# Fitting a minibinder to a RelE/ParE family toxin

The target is a bacterial toxin of the RelE/ParE family, from a type II toxin-antitoxin system.

Target sequence: MKKIRAVFYKTTGGIEPVREFLKEHSAPDKRIVGADIATVEFGWPIGMPTCKPLGEGLWEVRSNISDGRIVRIIFCIINGQMILLHGFIKKDRKTPKVDLDLAKHRKKELQ

The site spans a helical face of the toxin, with neighbouring strands and loops on either side. Against it we place an 81-residue minibinder with four helices.

Starting binder: MKEVIELSKKLTDEELEEVKKYVAYDYRRHRKEVKEEGLPPLPFNELSEKAKFSVLLAALVAYAVKNGIPIGSSLEPLVNQ

In silico complex, binder last:
Amino acid sequence: MKKIRAVFYKTTGGIEPVREFLKEHSAPDKRIVGADIATVEFGWPIGMPTCKPLGEGLWEVRSNISDGRIVRIIFCIINGQMILLHGFIKKDRKTPKVDLDLAKHRKKELQ
Amino acid sequence: MKEVIELSKKLTDEELEEVKKYVAYDYRRHRKEVKEEGLPPLPFNELSEKAKFSVLLAALVAYAVKNGIPIGSSLEPLVNQ
Repeated sequence: MKKIRAVFYKTTGGIEPVREFLKEHSAPDKRIVGADIATVEFGWPIGMPTCKPLGEGLWEVRSNISDGRIVRIIFCIINGQMILLHGFIKKDRKTPKVDLDLAKHRKKELQ
Repeated sequence: MKEVIELSKKLTDEELEEVKKYVAYDYRRHRKEVKEEGLPPLPFNELSEKAKFSVLLAALVAYAVKNGIPIGSSLEPLVNQ
């Protein structure tokens, strides 16, 4: 049924940064983010509003959580898997360069 | 559309009626995001088939996740903690 399978990027030290980022949030907020990731899993390839391309094989899922915050998850597709590279909260519409560069670095490590 | 049909089969007729509220809510989210990206917001019926699919799928998934209906998504263990 799923088109692709979401997995967490893992550092060489065994840390999954997006998993740890999501654990910082309440169960209702985690469910919102999880639902948007699941929509990508079932519907890929899928465009706005669920996914936004960032270029260079990177994509962003945006989730509106409590208190007007927006969770952003940057991912890539490798071997039929949706690799969750980096998660953050920013109120700016544009993806910050710092967060984009971190995701690019992590993607490069997997290649 | 196959993914929408398959997910809707996991729901009762009564649950599908509740999903209509989620479609309206998710469509409003769609309009806000499209407008913030500088694109014209369109009525739901004027959306492309791809955009309609995205709204409908998101609504079904959001309903299922909020109501604890297992759909086999990868993060289910994490979001239910």

The binder's second helix lies by target Met48 and Pro49, and its third runs along target Ala35, Ala38, Thr39 and Phe42. The following loop reaches the target's N-terminal strand, and the fourth helix meets target Leu22 and Lys30.

All structures and binding outcomes here are computed, not measured. Each mutant carries mutations in the binder and is compared with the parent sequence, the best design up to that point.

## The second helix and the loop beside target Lys2

Does Val34→Ala give this binder better affinity than the parent sequence has?

Result: No, poorer predicted affinity. Neither side chain holds a steady contact with the target from this second-helix position, although binder Phe53 loses its packing against target Gly43. The local contacts do not explain the decline, and Val34 stays.

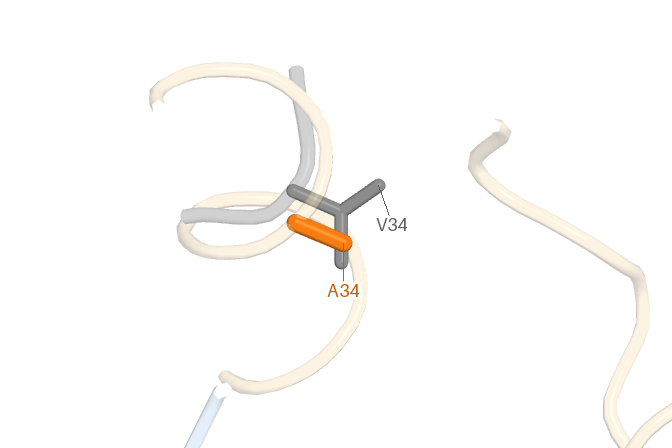
Val34→Ala, with the old side chain gray and the new one orange; target residues, blue in close-ups, are too distant to appear here. Here and below, any dashes link polar atoms that lie close in one sampled model; some don't hold up in repeat predictions, and the text doesn't count them.

What is the binding consequence of Gly72→Asp?

Result: Reduced binding is predicted. The loop keeps its backbone hydrogen bond to target Lys2, and aspartate adds packing and a salt bridge there, but binder Glu3 loses its salt bridge to target Lys3. One ion pair may simply replace another, or the loop may need glycine's flexibility.

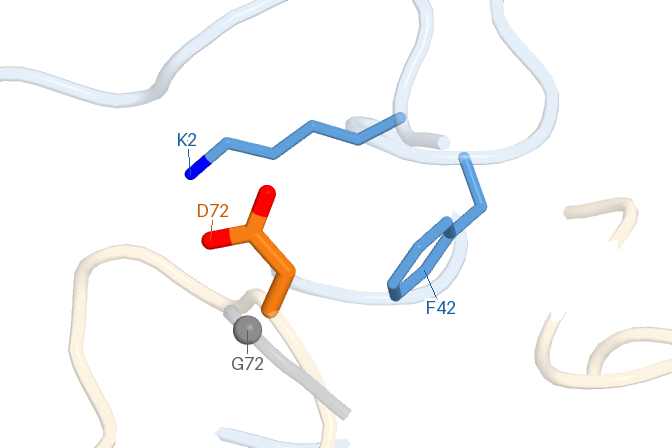
Gly72→Asp beside target Lys2 and Phe42.

Is the Ala62→Ile + Gly72→Asp mutant predicted to be the better binder?

Result: No, predicted far worse. Position 62, in the third helix, only grazes target Ala35 with either side chain, while Asp72 makes just the backbone bond to target Lys2. Binder Val61 and Ser73 both lose target Ala38. Since Asp72 alone costs less, the bulky, branched isoleucine probably adds to the damage, perhaps by changing how the helix sits.

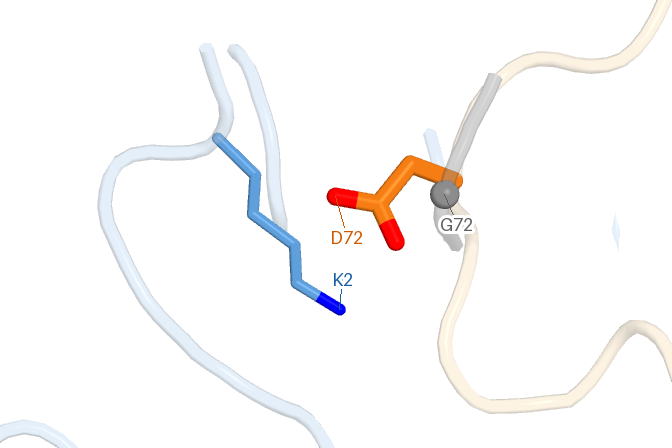
The Gly72→Asp mutation of this pair, with target Lys2.

Is Arg29→Asn favourable or unfavourable for binding?

Result: Unfavourable, by prediction. Arginine reaches from the second helix to form a salt bridge with target Asp36, whereas the shorter, neutral asparagine finds no steady partner. New contacts nearby, including a hydrogen bond from binder Glu33 to target Asn64, apparently fail to compensate. The starting design remains the parent sequence.

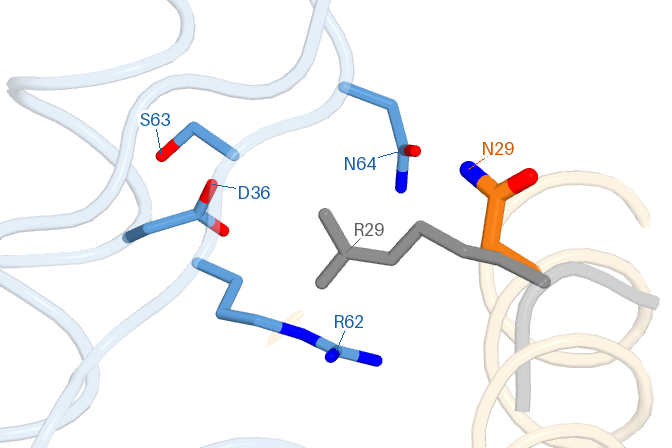
Arg29→Asn with target Asp36, Arg62, Ser63 and Asn64.

## The third helix and its flanking loops

Does Pro41→Ile + Ala62→Ser improve affinity over the parent sequence?

Result: Yes, better predicted affinity, and both mutations are carried forward. Loop position 41 has no steady target contact before or after, and Ser62 brushes target Ala35 as alanine does. Elsewhere, binder Arg29, Glu33 and Val61 gain packing against target Pro49, Met48 and Thr39 respectively, while binder Ser74 loses a hydrogen bond to target Ala6. The benefit looks indirect, and we cannot assign it to either mutation.

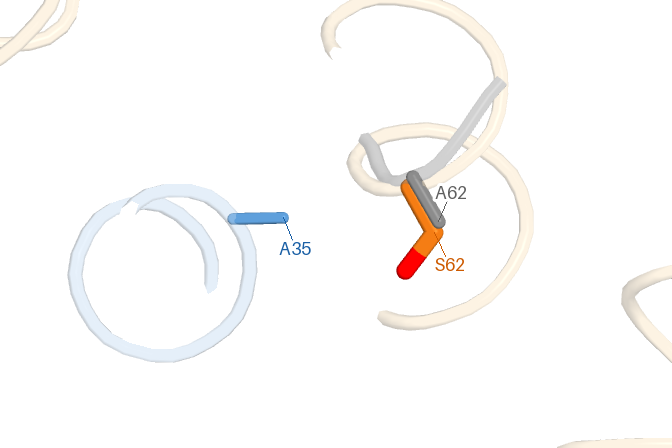
Ala62→Ser next to target Ala35.

What does Ser54→Ala + Ser73→Phe do to binding?

Result: Enhanced binding is predicted, and this mutant becomes the parent sequence. Ala54 keeps the third helix's contact with target Ile46. In the loop, Phe73 covers target Gly34 as well as Ala38, which serine already reaches. Such small target residues leave room for a ring to lie against the helix, a plausible source of the gain. But binder Phe53 also gains target Ile46 and binder Ser74 recovers its bond to target Ala6, so either mutation may contribute.

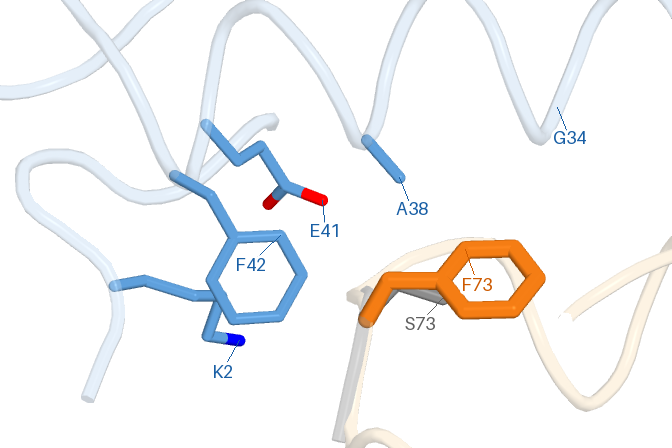
Ser73→Phe among target Gly34, Ala38, Glu41 and Phe42.

Should we expect Ser74→Ile + Val79→Ile to be the better binder?

Result: No, predicted far worse. Binder Ser74 hydrogen bonds to target Lys2, Glu41 and the backbone of Ala6. Isoleucine has no hydroxyl, and trades that network for packing against target Ala6, Val7, Phe8 and Ile37. In the fourth helix, Ile79 keeps valine's contacts with target Lys30 and Arg31. The lost hydrogen bonds are the likelier cause, though neither mutation is tested alone.

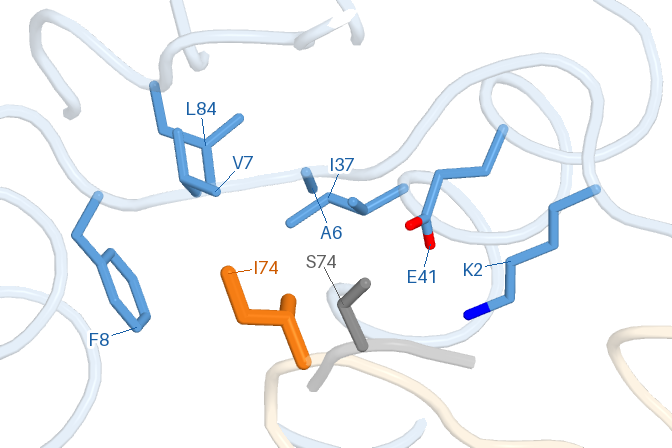
Ser74→Ile with target Lys2, Ala6, Val7, Phe8, Ile37 and Glu41.

Does Glu3→Trp + Phe73→Leu count as favourable or unfavourable?

Result: Unfavourable for modelled binding. In the first helix, tryptophan exchanges a salt bridge with target Lys3 for packing against target Phe42. Leu73 only skims target Gly34 and Ala38, where phenylalanine rests firmly. Either the missing charge or the missing flat ring could be responsible, and the parent sequence keeps both.

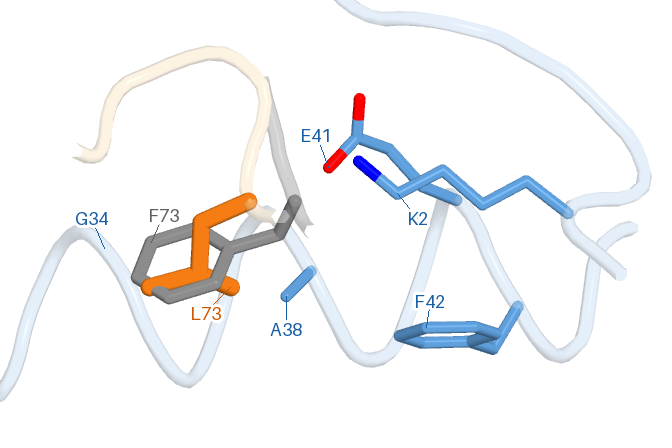
Phe73→Leu facing target Gly34, Ala38, Glu41 and Phe42.

## The surfaces around target Pro49 and Phe42

Does Arg29→Lys + His30→Met give better affinity than the parent sequence has?

Result: No, far poorer predicted affinity. In the parent sequence, both residues lie against target Pro49, and Arg29 also bonds to target Asp36 and the backbone of Arg62. The mutant cannot be placed reliably on the target, so its contacts are unknown. Lysine keeps the charge but may not bridge several partners as arginine's broad tip does; losing histidine may matter too.

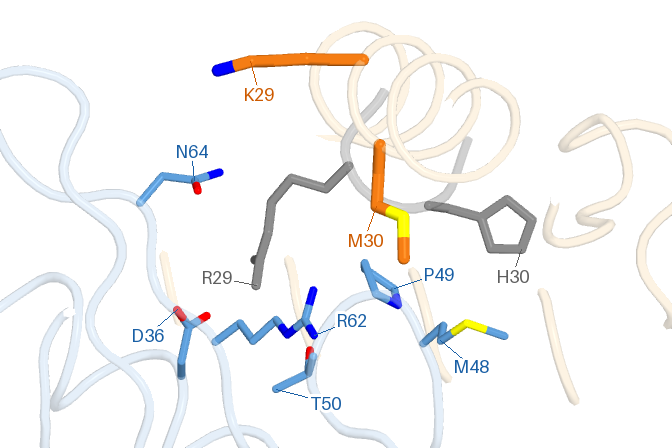
Arg29→Lys + His30→Met laid onto the parent sequence's pose, near target Asp36, Pro49 and Arg62.

How does binding respond to Glu6→Trp + Ile71→Val?

Result: Greatly reduced binding is predicted. Before mutation, Glu6 in the first helix touches target Met1, and Ile71 in the loop rests against target Phe42. Afterwards, no trustworthy bound arrangement emerges. Tryptophan might crowd the target's N-terminus, or the shorter valine might fall short of the aromatic ring, but both ideas are conjecture.

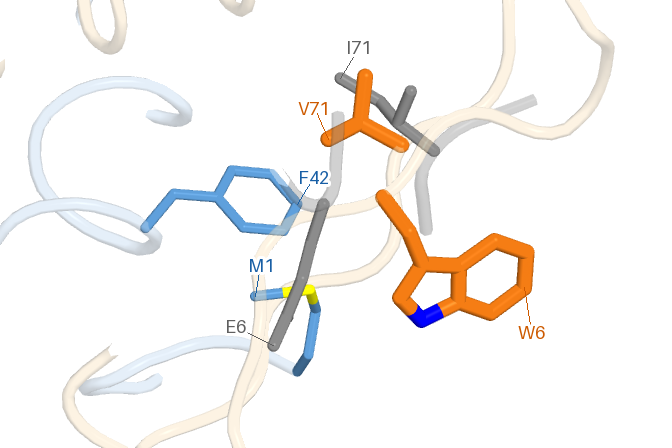
Glu6→Trp + Ile71→Val overlaid on the parent sequence's pose, with target Met1 and Phe42.

Is Asp26→Leu + Val34→Trp predicted to make the better binder?

Result: No, predicted far worse. In the current parent sequence's second helix, Asp26 grazes target Pro49 and Val34 sits against target Met48. The mutant's position on the target is too uncertain to read contacts from. Since alanine also fares poorly at 34, a medium side chain may fit best, although Leu26 could share the blame.

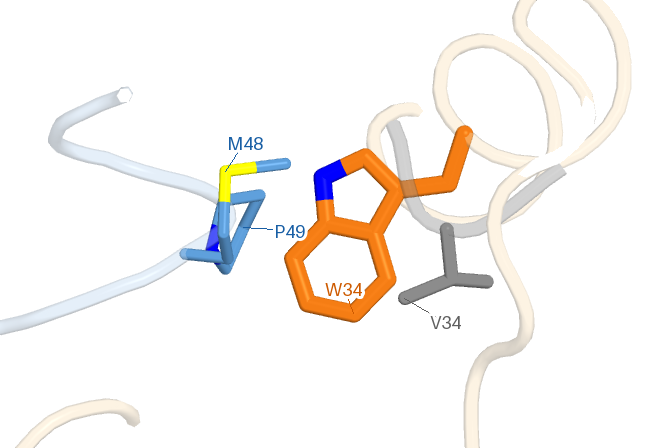
Val34→Trp beside target Met48 and Pro49.

Is Glu33→Met + Leu57→Tyr favourable or unfavourable?

Result: Strongly unfavourable for predicted binding. Met33 lies against target Met48, Pro49 and Arg62 but cannot form glutamate's salt bridge to that arginine. Tyr57 keeps leucine's contacts with target Thr39 and Phe42, adding Gly43 and a hydrogen bond to the Phe42 backbone. Meanwhile, binder Phe53 loses target Gly43 and Ile46. The lost charge, or crowding by tyrosine, may outweigh the added contacts.

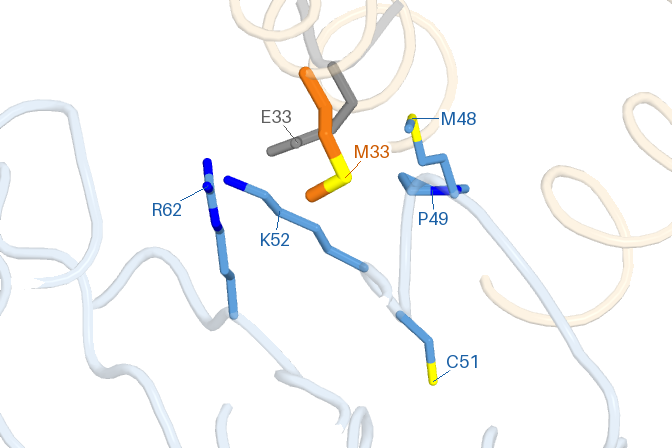
Glu33→Met with target Met48, Pro49, Lys52 and Arg62.

Does Val55→Ile raise affinity above that of the parent sequence?

Result: No, about equal predicted affinity. The extra carbon turns a glancing contact between this third-helix position and target Pro49 into real packing, but binder Arg29 loses its hydrogen bond to the backbone of target Arg62. The effects may cancel, and Val55 stays.

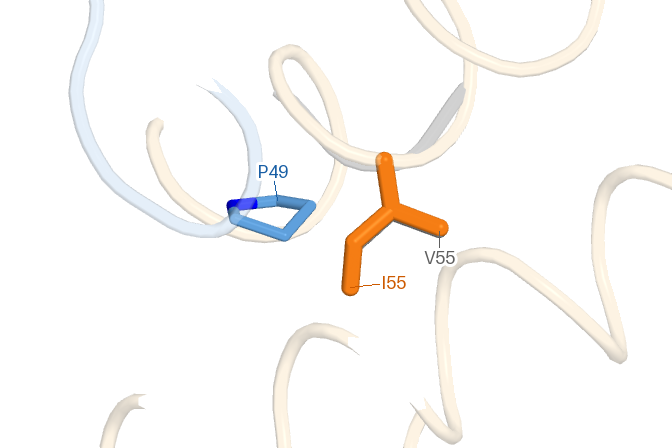
Val55→Ile next to target Pro49.

What is the consequence for binding of Phe53→Tyr + Val55→Ile?

Result: Essentially unaltered binding is predicted. Tyr53 gives up phenylalanine's packing against target Gly43 and Ile46, and Ile55 only brushes target Pro49. Binder Glu33 and Glu36 gain salt bridges to target Lys52, possibly in compensation. As Ile55 alone is neutral, tyrosine seems tolerated, but neither mutation is kept.

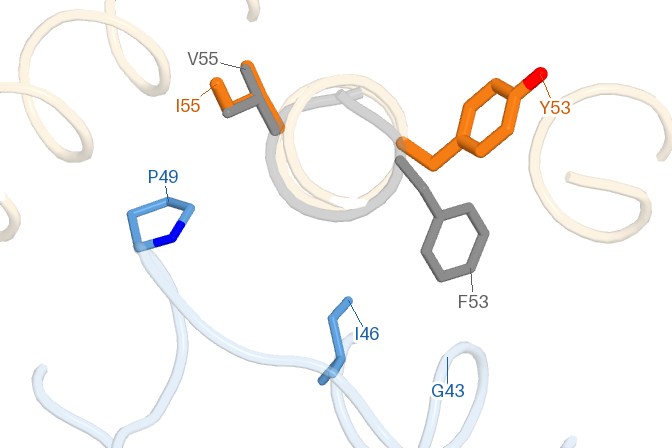
Phe53→Tyr + Val55→Ile with target Gly43, Ile46 and Pro49.

## The fourth helix and the second helix's polar face

Do the predictions make Glu36→Asp + Val79→Tyr the better binder?

Result: No, predicted far worse. Binder Glu36 forms a salt bridge with target Arg62 and contacts target Arg93; the shorter aspartate loses the first and scarcely reaches the second. Tyr79 keeps target Lys30 but exchanges Arg31 for Leu22 and Gly34, while binder Ser74 loses target Ala6. Too little reach at 36 or too much bulk at 79 could explain the decline.

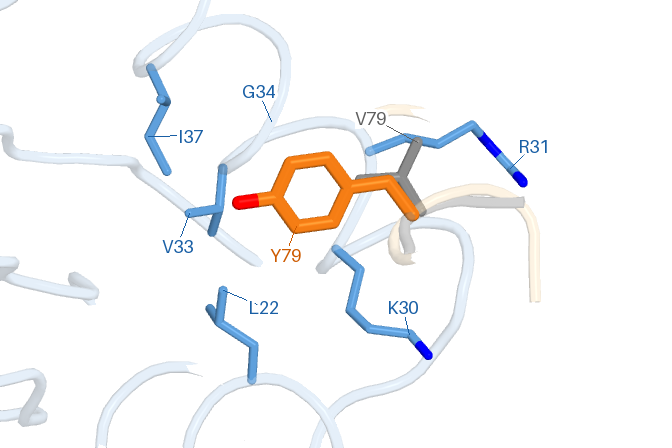
Val79→Tyr among target Leu22, Lys30, Arg31 and Gly34.

Would Asp26→Gln be favourable or unfavourable for binding?

Result: Favourable, by prediction, and the mutation is kept. Both side chains make only marginal contact with target Pro49, and no contact is gained or lost elsewhere, so the contacts do not explain the gain. Glutamine generally suits a helix better than aspartate and removes a negative charge, either of which might help.

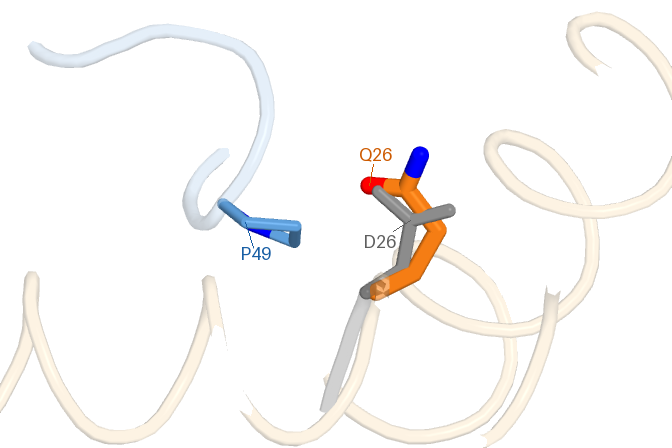
Asp26→Gln beside target Pro49.

Does Arg29→Met + Leu57→Thr give this binder better affinity than the parent sequence has?

Result: No, far poorer predicted affinity. Met29 touches target Asn64 in place of arginine's partners, target Asp36, Pro49 and Arg62. The smaller Thr57 keeps target Thr39 but loses Phe42. Both losses plausibly matter, although only position 29 has been mutated alone.

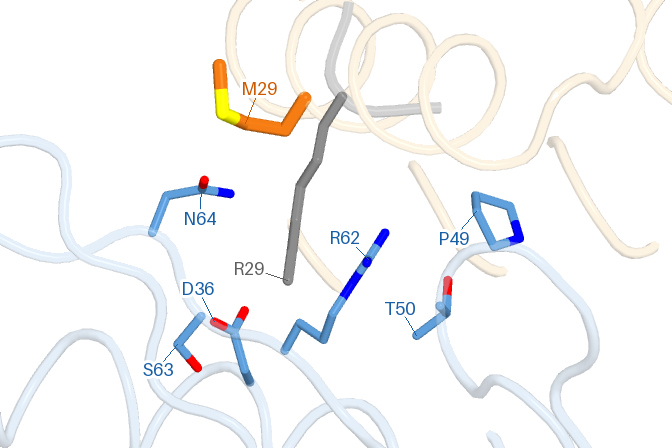
Arg29→Met with target Asp36, Pro49, Arg62 and Asn64.

## The whole interface

The best design carries Asp26→Gln + Pro41→Ile + Ser54→Ala + Ala62→Ser + Ser73→Phe. It is predicted to bind far better than the starting design, and its interface is modelled with confidence.

Final binder: MKEVIELSKKLTDEELEEVKKYVAYQYRRHRKEVKEEGLPILPFNELSEKAKFAVLLAALVSYAVKNGIPIGFSLEPLVNQ

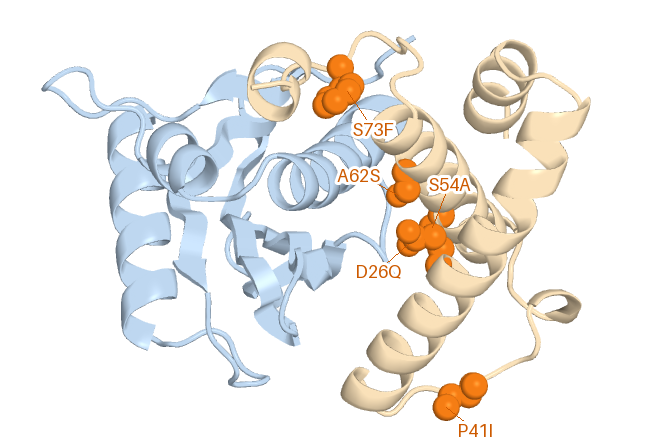
The final complex, with the target pale blue, the binder pale orange and the side chains that differ from the start as orange spheres.

What, then, does this target want? Along the binder's second helix, the predictions favour long, charged side chains: Arg29 facing target Asp36, and glutamates at 33, 36 and 37 facing target Lys52 and Arg62. Binder His30 and Val34 supply packing against target Pro49 and Met48.

Across the target's helical face, they favour the nonpolar binder residues Leu57, Val61, Val65 and Ile71, with a ring at 73 over target Gly34 and Ala38 and small residues at 54 and 62. Binder Ser74 provides a small, polar anchor to target Lys2, Ala6 and Glu41, and binder Leu75, Leu78 and Val79 extend the packing. Several of these preferences rest on paired mutations or on contacts never tested by mutation.

The predictions argue against replacing binder Arg29, shrinking Val34 or putting aspartate at 72, and they prefer glutamine to aspartate at 26. Less directly, they disfavour added bulk at 34, 57, 62 and 79, and trading the polar bonds of Glu33 or Ser74 for more hydrophobic contact.